Side-chain requirements of an antibody Fv modelled against the bacterial RNA-binding protein KhpA

This site on KhpA posed a mixed chemical problem. Its strands carried glutamates, whose carboxylates are costly to bury without a polar partner, while the neighbouring helical surface offered small and nonpolar residues that must be matched by shape.

The target sequence was: MKEFLEYVARSLVDKPEAVHIDVEDDEGEVTLTLMVDEADMGRVIGRDGRIANAIRSLLRVMAARSGQHVELEIEPND

The starting Fv was: VH: DVQLQESGPSLVKPSQTLSLTCSVTGDPNGKGIWSWIRKFPGNRLEYMGYVVYDGVTIYNPSLKSRISITRDTSKNQYYLDLNSVTTEDTATYYCANYSLTYWGQGTLVTVSA VL: DIVLTQSPATLSVTPGNSVSLSCRASQSVRKRLHWYQQKSHESPRLLIKYATELMSGIPSRFSGSGSGTDFTLSINSVETEDFGMYFCQQSKQGLFTFGGGTKLEIK

In silico complex, binder last:
């Protein structure tokens, strides 16, 4: 899940070197925090949140195949 | 450095749209993320949402059907519209940056018949 | 949503004494917990970010501690200028939430 998210995020942003992902796993409850440059927030969220929601949908499918539940948070670096 | 100031009417009637402006100065890059927060009587704070300089928005789900945050980057102004207000929307409204380190002075909006 | 519960709701103190204000989160926010002061007729002012990091220009009598779900703001030797409202705020989830506040008032 982290590697997938990193690949997608680096492909969407102008500053791929600023992409960082923090993983918190609490007995199958996984939280992924995607951090990007502030100027790239709109690129990963998309209008009406549609890019972020598409990524969430794919992550949920991946997590379900491993018996896990995933949440995605997106925030700027700083 | 960065300075923010809210402006708009102080009195709005129920069922109307509350409209406020946040004017931002001292942002040399013009690529910020700007938040709206409100404080109700009784000191409860509620984060309303944000707008990215490119127009992308995130809203508090409790406000999703009523809220719109927009911008005019040529004026460095950011706008809050809250539709169909009730007396429960009476609050002091603030704009701030994303990390909530810079705040405007706040503007009290009273919703009353 | 992450609920932040602040206690006590009101704290009366004589200047010169020390106090501690509590903020409890309904789920772990790790260190993504921030403290604000708001005096009458003023905007909130960030005091401490990431649970423990004192902001530039904030007096050293202010300090923060905790991680996860239990957080404390301490004021050593309260001064008259410190009276007002104190709020905690979480930034673990992008839709931030605030605690209900603690009113610090003169005894």

All structures, and all judgements of whether a mutation helped, harmed or preserved binding, were computed rather than measured. Binder residues carry the prefix H: (heavy chain) or L: (light chain), target residues carry none, and numbering is sequential along each chain. Each round began from, and was compared with, the best design so far, termed the reference.

In the starting model, H:Ile33, H:Tyr53, H:Val56, H:Ile58 and H:Tyr98 covered the helical surface from Glu38 to Ile45, together with Pro76. The light chain faced the strands, pairing basic side chains with Asp22, Glu24 and Glu75.

Round 1 combined L:Ser91 to Tyr with L:Lys92 to Tyr, and predicted binding was greatly reduced. In CDR-L3, the lysine had formed a salt bridge with Glu24, while the serine had only grazed Glu75. The variant could not be placed reliably, so lost charge and crowding by two rings remained conjectures.

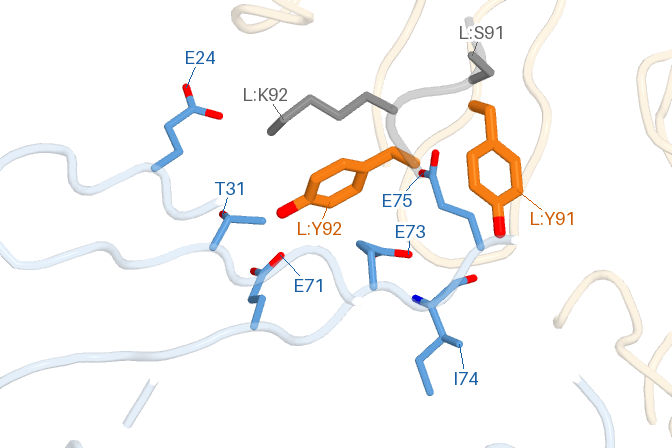
L:Ser91 to Tyr and L:Lys92 to Tyr are overlaid on the reference pose near Glu24, Glu73 and Glu75, with old side chains gray, new ones orange and target residues blue. These views use one predicted model apiece and draw its polar contacts as dashes; some don't hold up in repeat predictions, and the text doesn't count them.

In round 2, H:Gly32 to Tyr and H:Ile33 to Leu weakened the modelled interaction. The CDR-H1 isoleucine had rested against Glu38, Met41 and Pro76, its backbone hydrogen-bonded to Glu38, which the glycine scarcely reached. No dependable pose emerged, and either mutation might have distorted the loop.

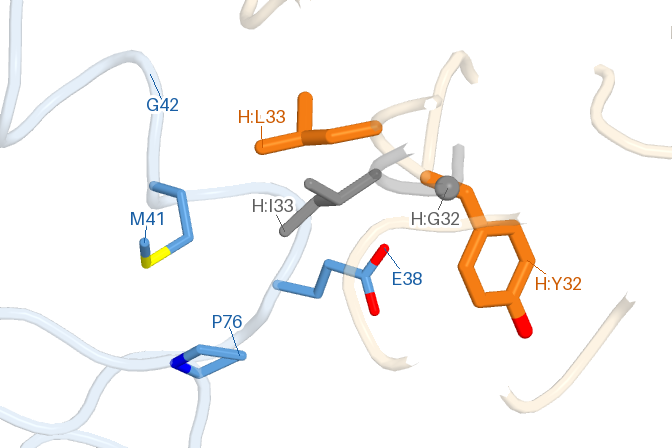
H:Gly32 to Tyr and H:Ile33 to Leu are shown with Glu38, Met41 and Pro76.

Round 3 paired H:Asp54 to Asn with H:Tyr98 to Asn, and computed binding went down sharply. The aspartate had hardly touched Gly42, whereas the CDR-H3 tyrosine had lain against Pro76. A small amide would probably replace that ring packing poorly, although the variant's binding mode was unresolved.

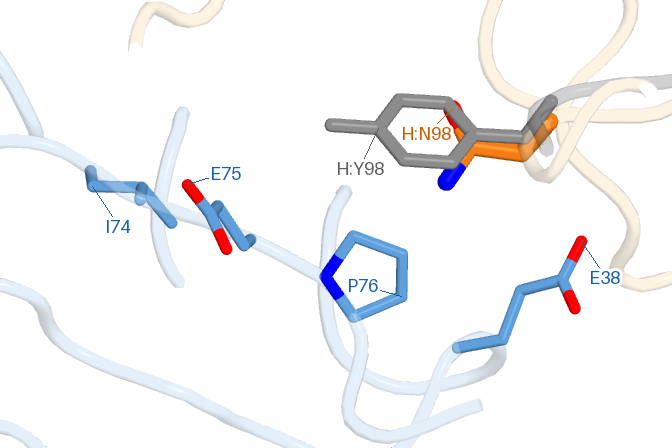
H:Tyr98 to Asn is shown with Glu38, Glu75 and Pro76.

With L:Arg30 to Asp and L:Gln93 to Asn in round 4, the modelled interface deteriorated severely. The CDR-L1 arginine had paired with Asp22 and contacted Glu24, and the glutamine had leaned on Glu73. The new contacts were uncertain, but a carboxylate facing these acids would plausibly be repelled.

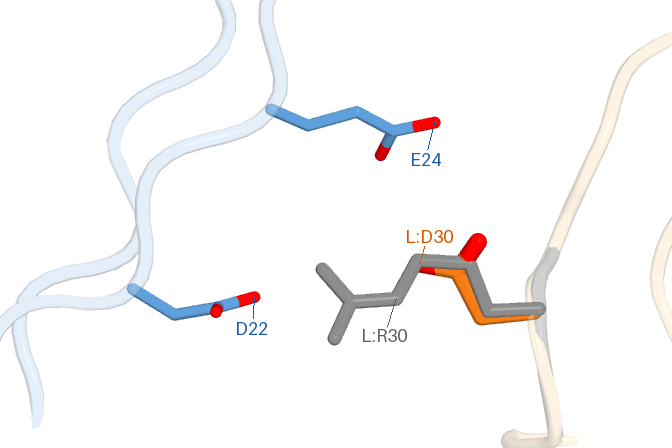
L:Arg30 to Asp is overlaid on the reference pose beside Asp22 and Glu24.

Round 5, comprising H:Gly32 to Asn and H:Val56 to Tyr, was predicted to be strongly deleterious. The glycine had been marginal to the interface, while the CDR-H2 valine had fitted against Gly42 and Ile45. Tyrosine may have been too bulky there, though no trustworthy pose was available to show it.

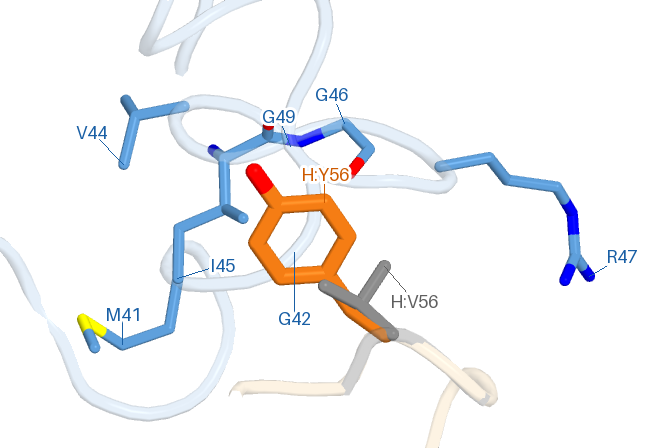
H:Val56 to Tyr is overlaid on the reference pose near Gly42, Ile45 and Gly46.

In round 6, L:Ser28 to Gly and L:Gly94 to Pro made the modelled interaction much weaker. The serine had only brushed Glu24, but the glycine backbone had hydrogen-bonded to Glu73. Proline lacks an amide hydrogen and restricts the backbone, a possible explanation that the poorly defined complex could not confirm.

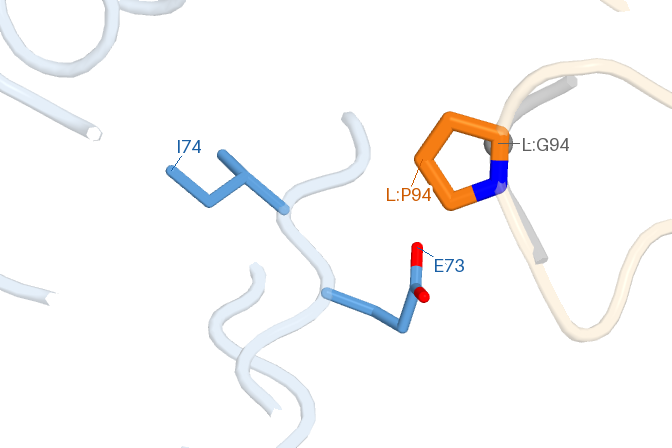
L:Gly94 to Pro is overlaid on the reference pose beside Glu73 and Ile74.

Round 7 joined H:Asp54 to Asn with L:Gly94 to Ile, and predicted binding fell steeply. No reliable pose showed what became of the backbone bond to Glu73. Together with the proline result, this suggested that the CDR-L3 turn needed glycine's small size or flexibility, although neither replacement was tested alone.

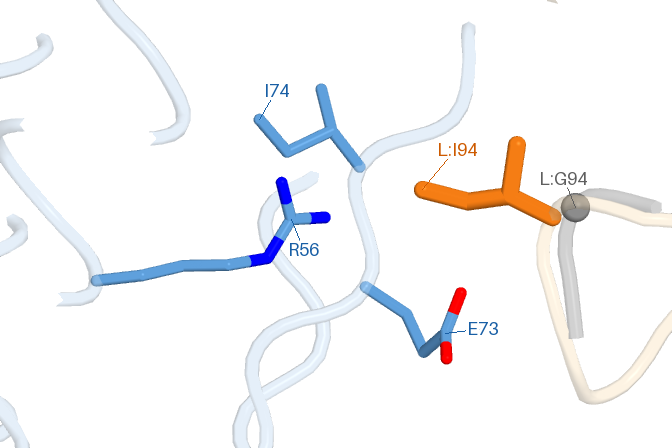
L:Gly94 to Ile is overlaid on the reference pose near Arg56, Glu73 and Ile74.

In round 8, H:Asp54 to Asn accompanied L:Leu95 to Gln; the modelled interface improved, and this variant became the reference. The asparagine only skimmed Gly42 and Arg43, and neither L:Leu95 nor L:Gln95 held a steady target contact, so direct contacts did not explain the gain. The pose shifted, bringing H:Val52 onto Gly42, H:Ile58 onto Asp48 and H:Tyr98 onto Met41. It gave up the L:Arg30 salt bridge to Asp22 and the packing of H:Val56 on Ile45 and L:Gln93 on Glu73. Neither mutation could be credited separately.

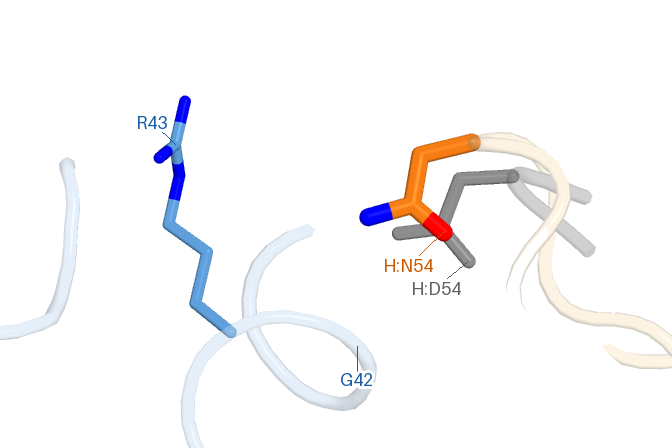
H:Asp54 to Asn is shown with Gly42 and Arg43.

Round 9 changed H:Ser99 to Arg, and computed binding went up, so the mutation was carried forward. Serine had made no persistent contact. Arginine reached from CDR-H3 to lie against Pro76, hydrogen-bond to its backbone and form a salt bridge with Asp78. This added reach apparently outweighed losing the H:Ile33 bond to Glu38 and the H:Tyr53 contact with Ala39.

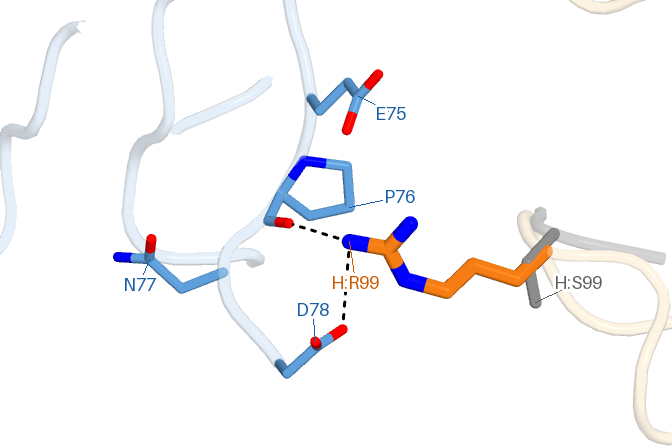
H:Ser99 to Arg is shown with Glu75, Pro76 and Asp78.

H:Tyr50 to His, in round 10, was predicted to be highly deleterious. The CDR-H2 tyrosine had packed against Ile45, whereas histidine found no stable partner on the target, and the return of the H:Ile33 bond to Glu38 did not compensate. The smaller, more polar ring probably filled this space or supported the adjacent loops less well.

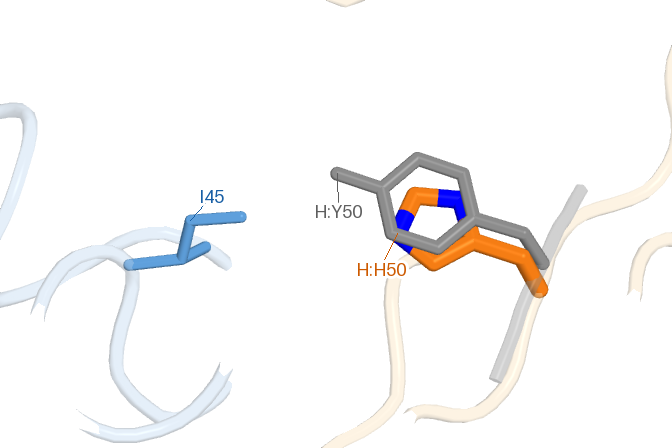
H:Tyr50 to His is shown with Ile45.

Round 11 introduced H:Val52 to Thr and H:Thr101 to Val; predicted binding was improved, and both entered the reference. H:Thr52 kept the contact with Gly42 but released Met41, while neither H:Thr101 nor H:Val101 steadily engaged the target. H:Ile33 regained its bond to Glu38, and H:Tyr53 returned to Ala39. The benefit may therefore have come indirectly, from loops resettling after either mutation.

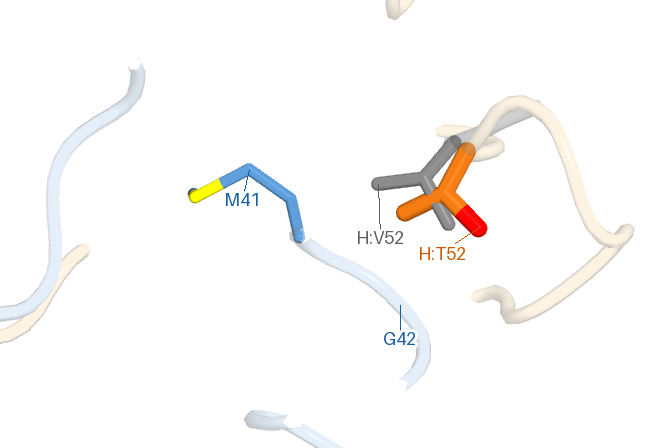
H:Val52 to Thr is shown with Met41 and Gly42.

In round 12, H:Arg99 to Tyr left predicted binding essentially unchanged, and arginine was retained. Tyrosine lost the salt bridge, by then made with Glu75, but preserved the packing and hydrogen bond at Pro76, suggesting that these mattered more than charge. Elsewhere, H:Ile33 gained Pro76 and H:Val56 gained Ile45, while H:Ile58 left Asp48 and H:Tyr50 left Ile45. That last contact alone was thus unlikely to explain round 10.

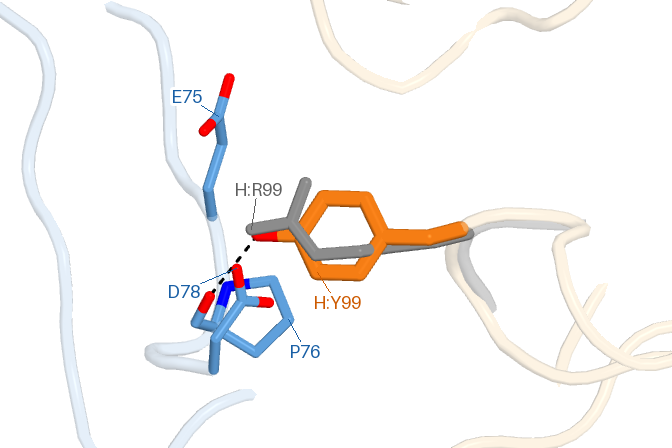
H:Arg99 to Tyr is shown with Glu75, Pro76 and Asp78.

After H:Lys31 to Arg and H:Thr52 to Leu in round 13, the modelled interface deteriorated greatly. Arginine kept the lysine's contact with Ala39 and added a salt bridge to Asp37, but approached the positively charged Lys15. Leucine spread beyond Gly42 onto Met41 and Ile45, and H:Tyr50 lost Ile45. Repulsion, crowding or both may have outweighed the added contacts.

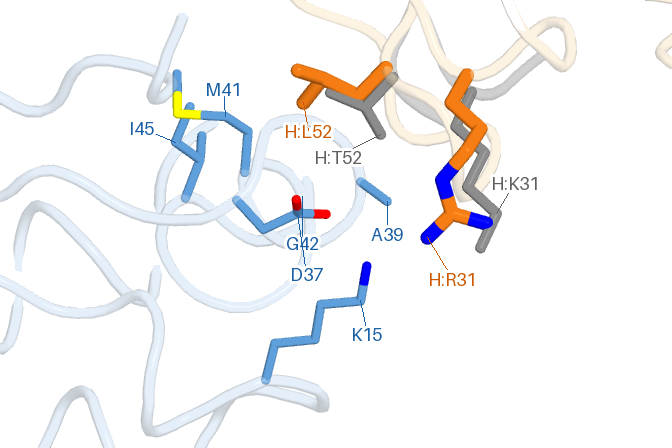
H:Lys31 to Arg and H:Thr52 to Leu are shown with Lys15, Asp37, Gly42 and Ile45.

Round 14 tested L:Arg32 to Tyr, which was predicted to be roughly neutral and was not kept. The CDR-L1 arginine had hydrogen-bonded to Thr33 and formed salt bridges with Glu73 and Glu75; tyrosine retained only the packing against Glu73. A new salt bridge between L:Lys31 and Glu24 may have compensated, and exposed ion pairs often yield little net energy.

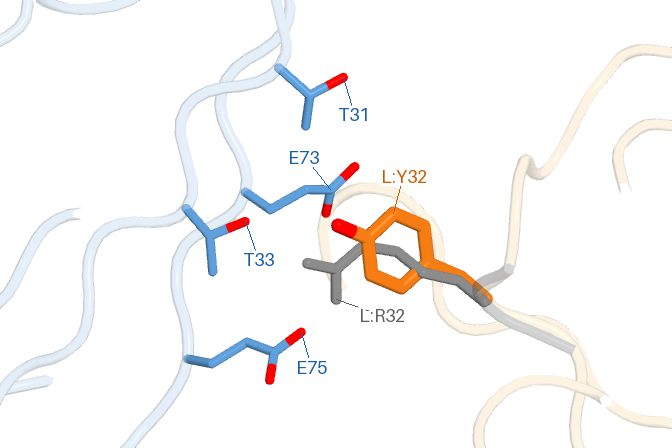
L:Arg32 to Tyr is shown with Thr33, Glu73 and Glu75.

With H:Tyr98 to Phe in round 15, computed binding stayed about level, and the reference stood. Both rings lay against Met41 and Pro76, implying that the hydroxyl added little on this nonpolar patch.

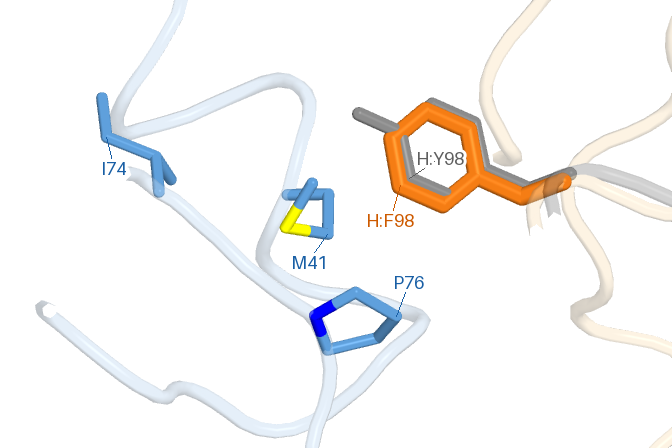
H:Tyr98 to Phe is shown with Met41, Ile74 and Pro76.

Round 16 combined H:Lys31 to Met with H:Ile33 to Leu, and the modelled interaction got weaker. Methionine still touched Ala39, and leucine still met Glu38 and Met41, but the backbone bond to Glu38 disappeared. Because round 9 had tolerated that loss, it was at most a partial explanation. As in round 2, isoleucine's branching may have suited the loop better, though removal of the lysine charge could also have contributed.

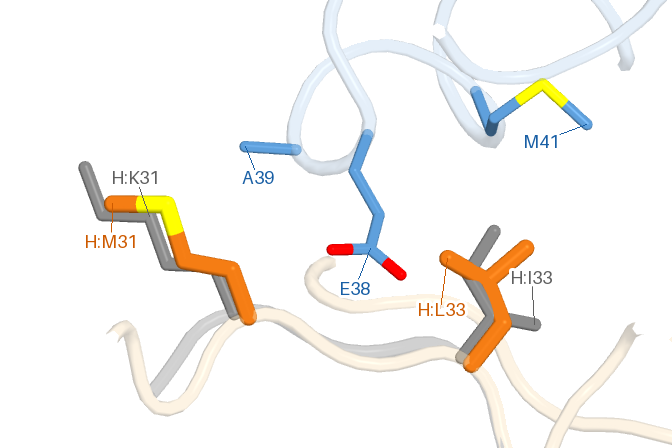
H:Lys31 to Met and H:Ile33 to Leu are shown with Glu38, Ala39 and Met41.

In round 17, H:Asn54 to Arg and H:Ile58 to Lys greatly reduced predicted binding. Arginine exchanged the Gly42 contact for a salt bridge with Asp14, but pressed against the like-charged Arg43. Lysine kept Asp48 and lost Ile45. H:Tyr50 and H:Thr52 also left the helix, although H:Thr57 gained a main-chain hydrogen bond with Asp48. The long cationic side chains probably disrupted the close fit of CDR-H2.

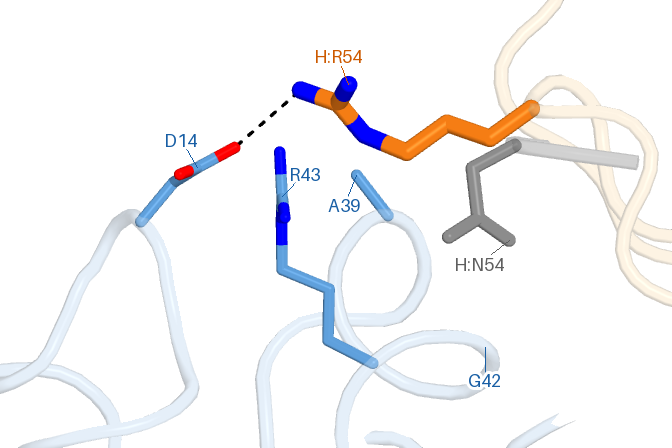
H:Asn54 to Arg is shown with Asp14, Gly42 and Arg43.

The best design overall was that of round 11, carrying H:Val52 to Thr, H:Asp54 to Asn, H:Ser99 to Arg, H:Thr101 to Val and L:Leu95 to Gln. Its interface was modelled with confidence, and its predicted binding was far better than at the start.

Its sequence was: VH: DVQLQESGPSLVKPSQTLSLTCSVTGDPNGKGIWSWIRKFPGNRLEYMGYVTYNGVTIYNPSLKSRISITRDTSKNQYYLDLNSVTTEDTATYYCANYRLVYWGQGTLVTVSA VL: DIVLTQSPATLSVTPGNSVSLSCRASQSVRKRLHWYQQKSHESPRLLIKYATELMSGIPSRFSGSGSGTDFTLSINSVETEDFGMYFCQQSKQGQFTFGGGTKLEIK

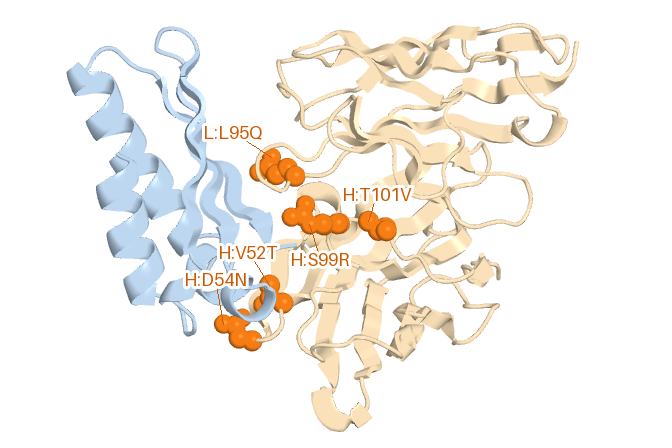
The final complex is shown with KhpA pale blue, the Fv pale orange and side chains differing from the start as orange spheres.

Taken together, the predictions favored a close, largely uncharged fit to the helical surface: H:Ile33 on Glu38 and Met41, compact H:Thr52, H:Asn54 and H:Val56 around Gly42, and H:Tyr50 and H:Ile58 on Ile45. At Pro76 they favored an aromatic ring at H:98 and a long hydrogen-bond donor, arginine or tyrosine, at H:99. The acidic strands were met by L:Arg30, L:Arg32 and L:Lys92, supported by hydrogen bonds from L:Tyr50 and the L:Gln93 backbone, although tyrosine could stand in for L:Arg32. The predictions disfavored histidine at H:50. On the less certain evidence of paired mutations, they also disfavored leucine at H:33, bulky or cationic replacements in CDR-H2, an acid at L:30, tyrosines at L:91 and L:92, and replacement of L:Gly94.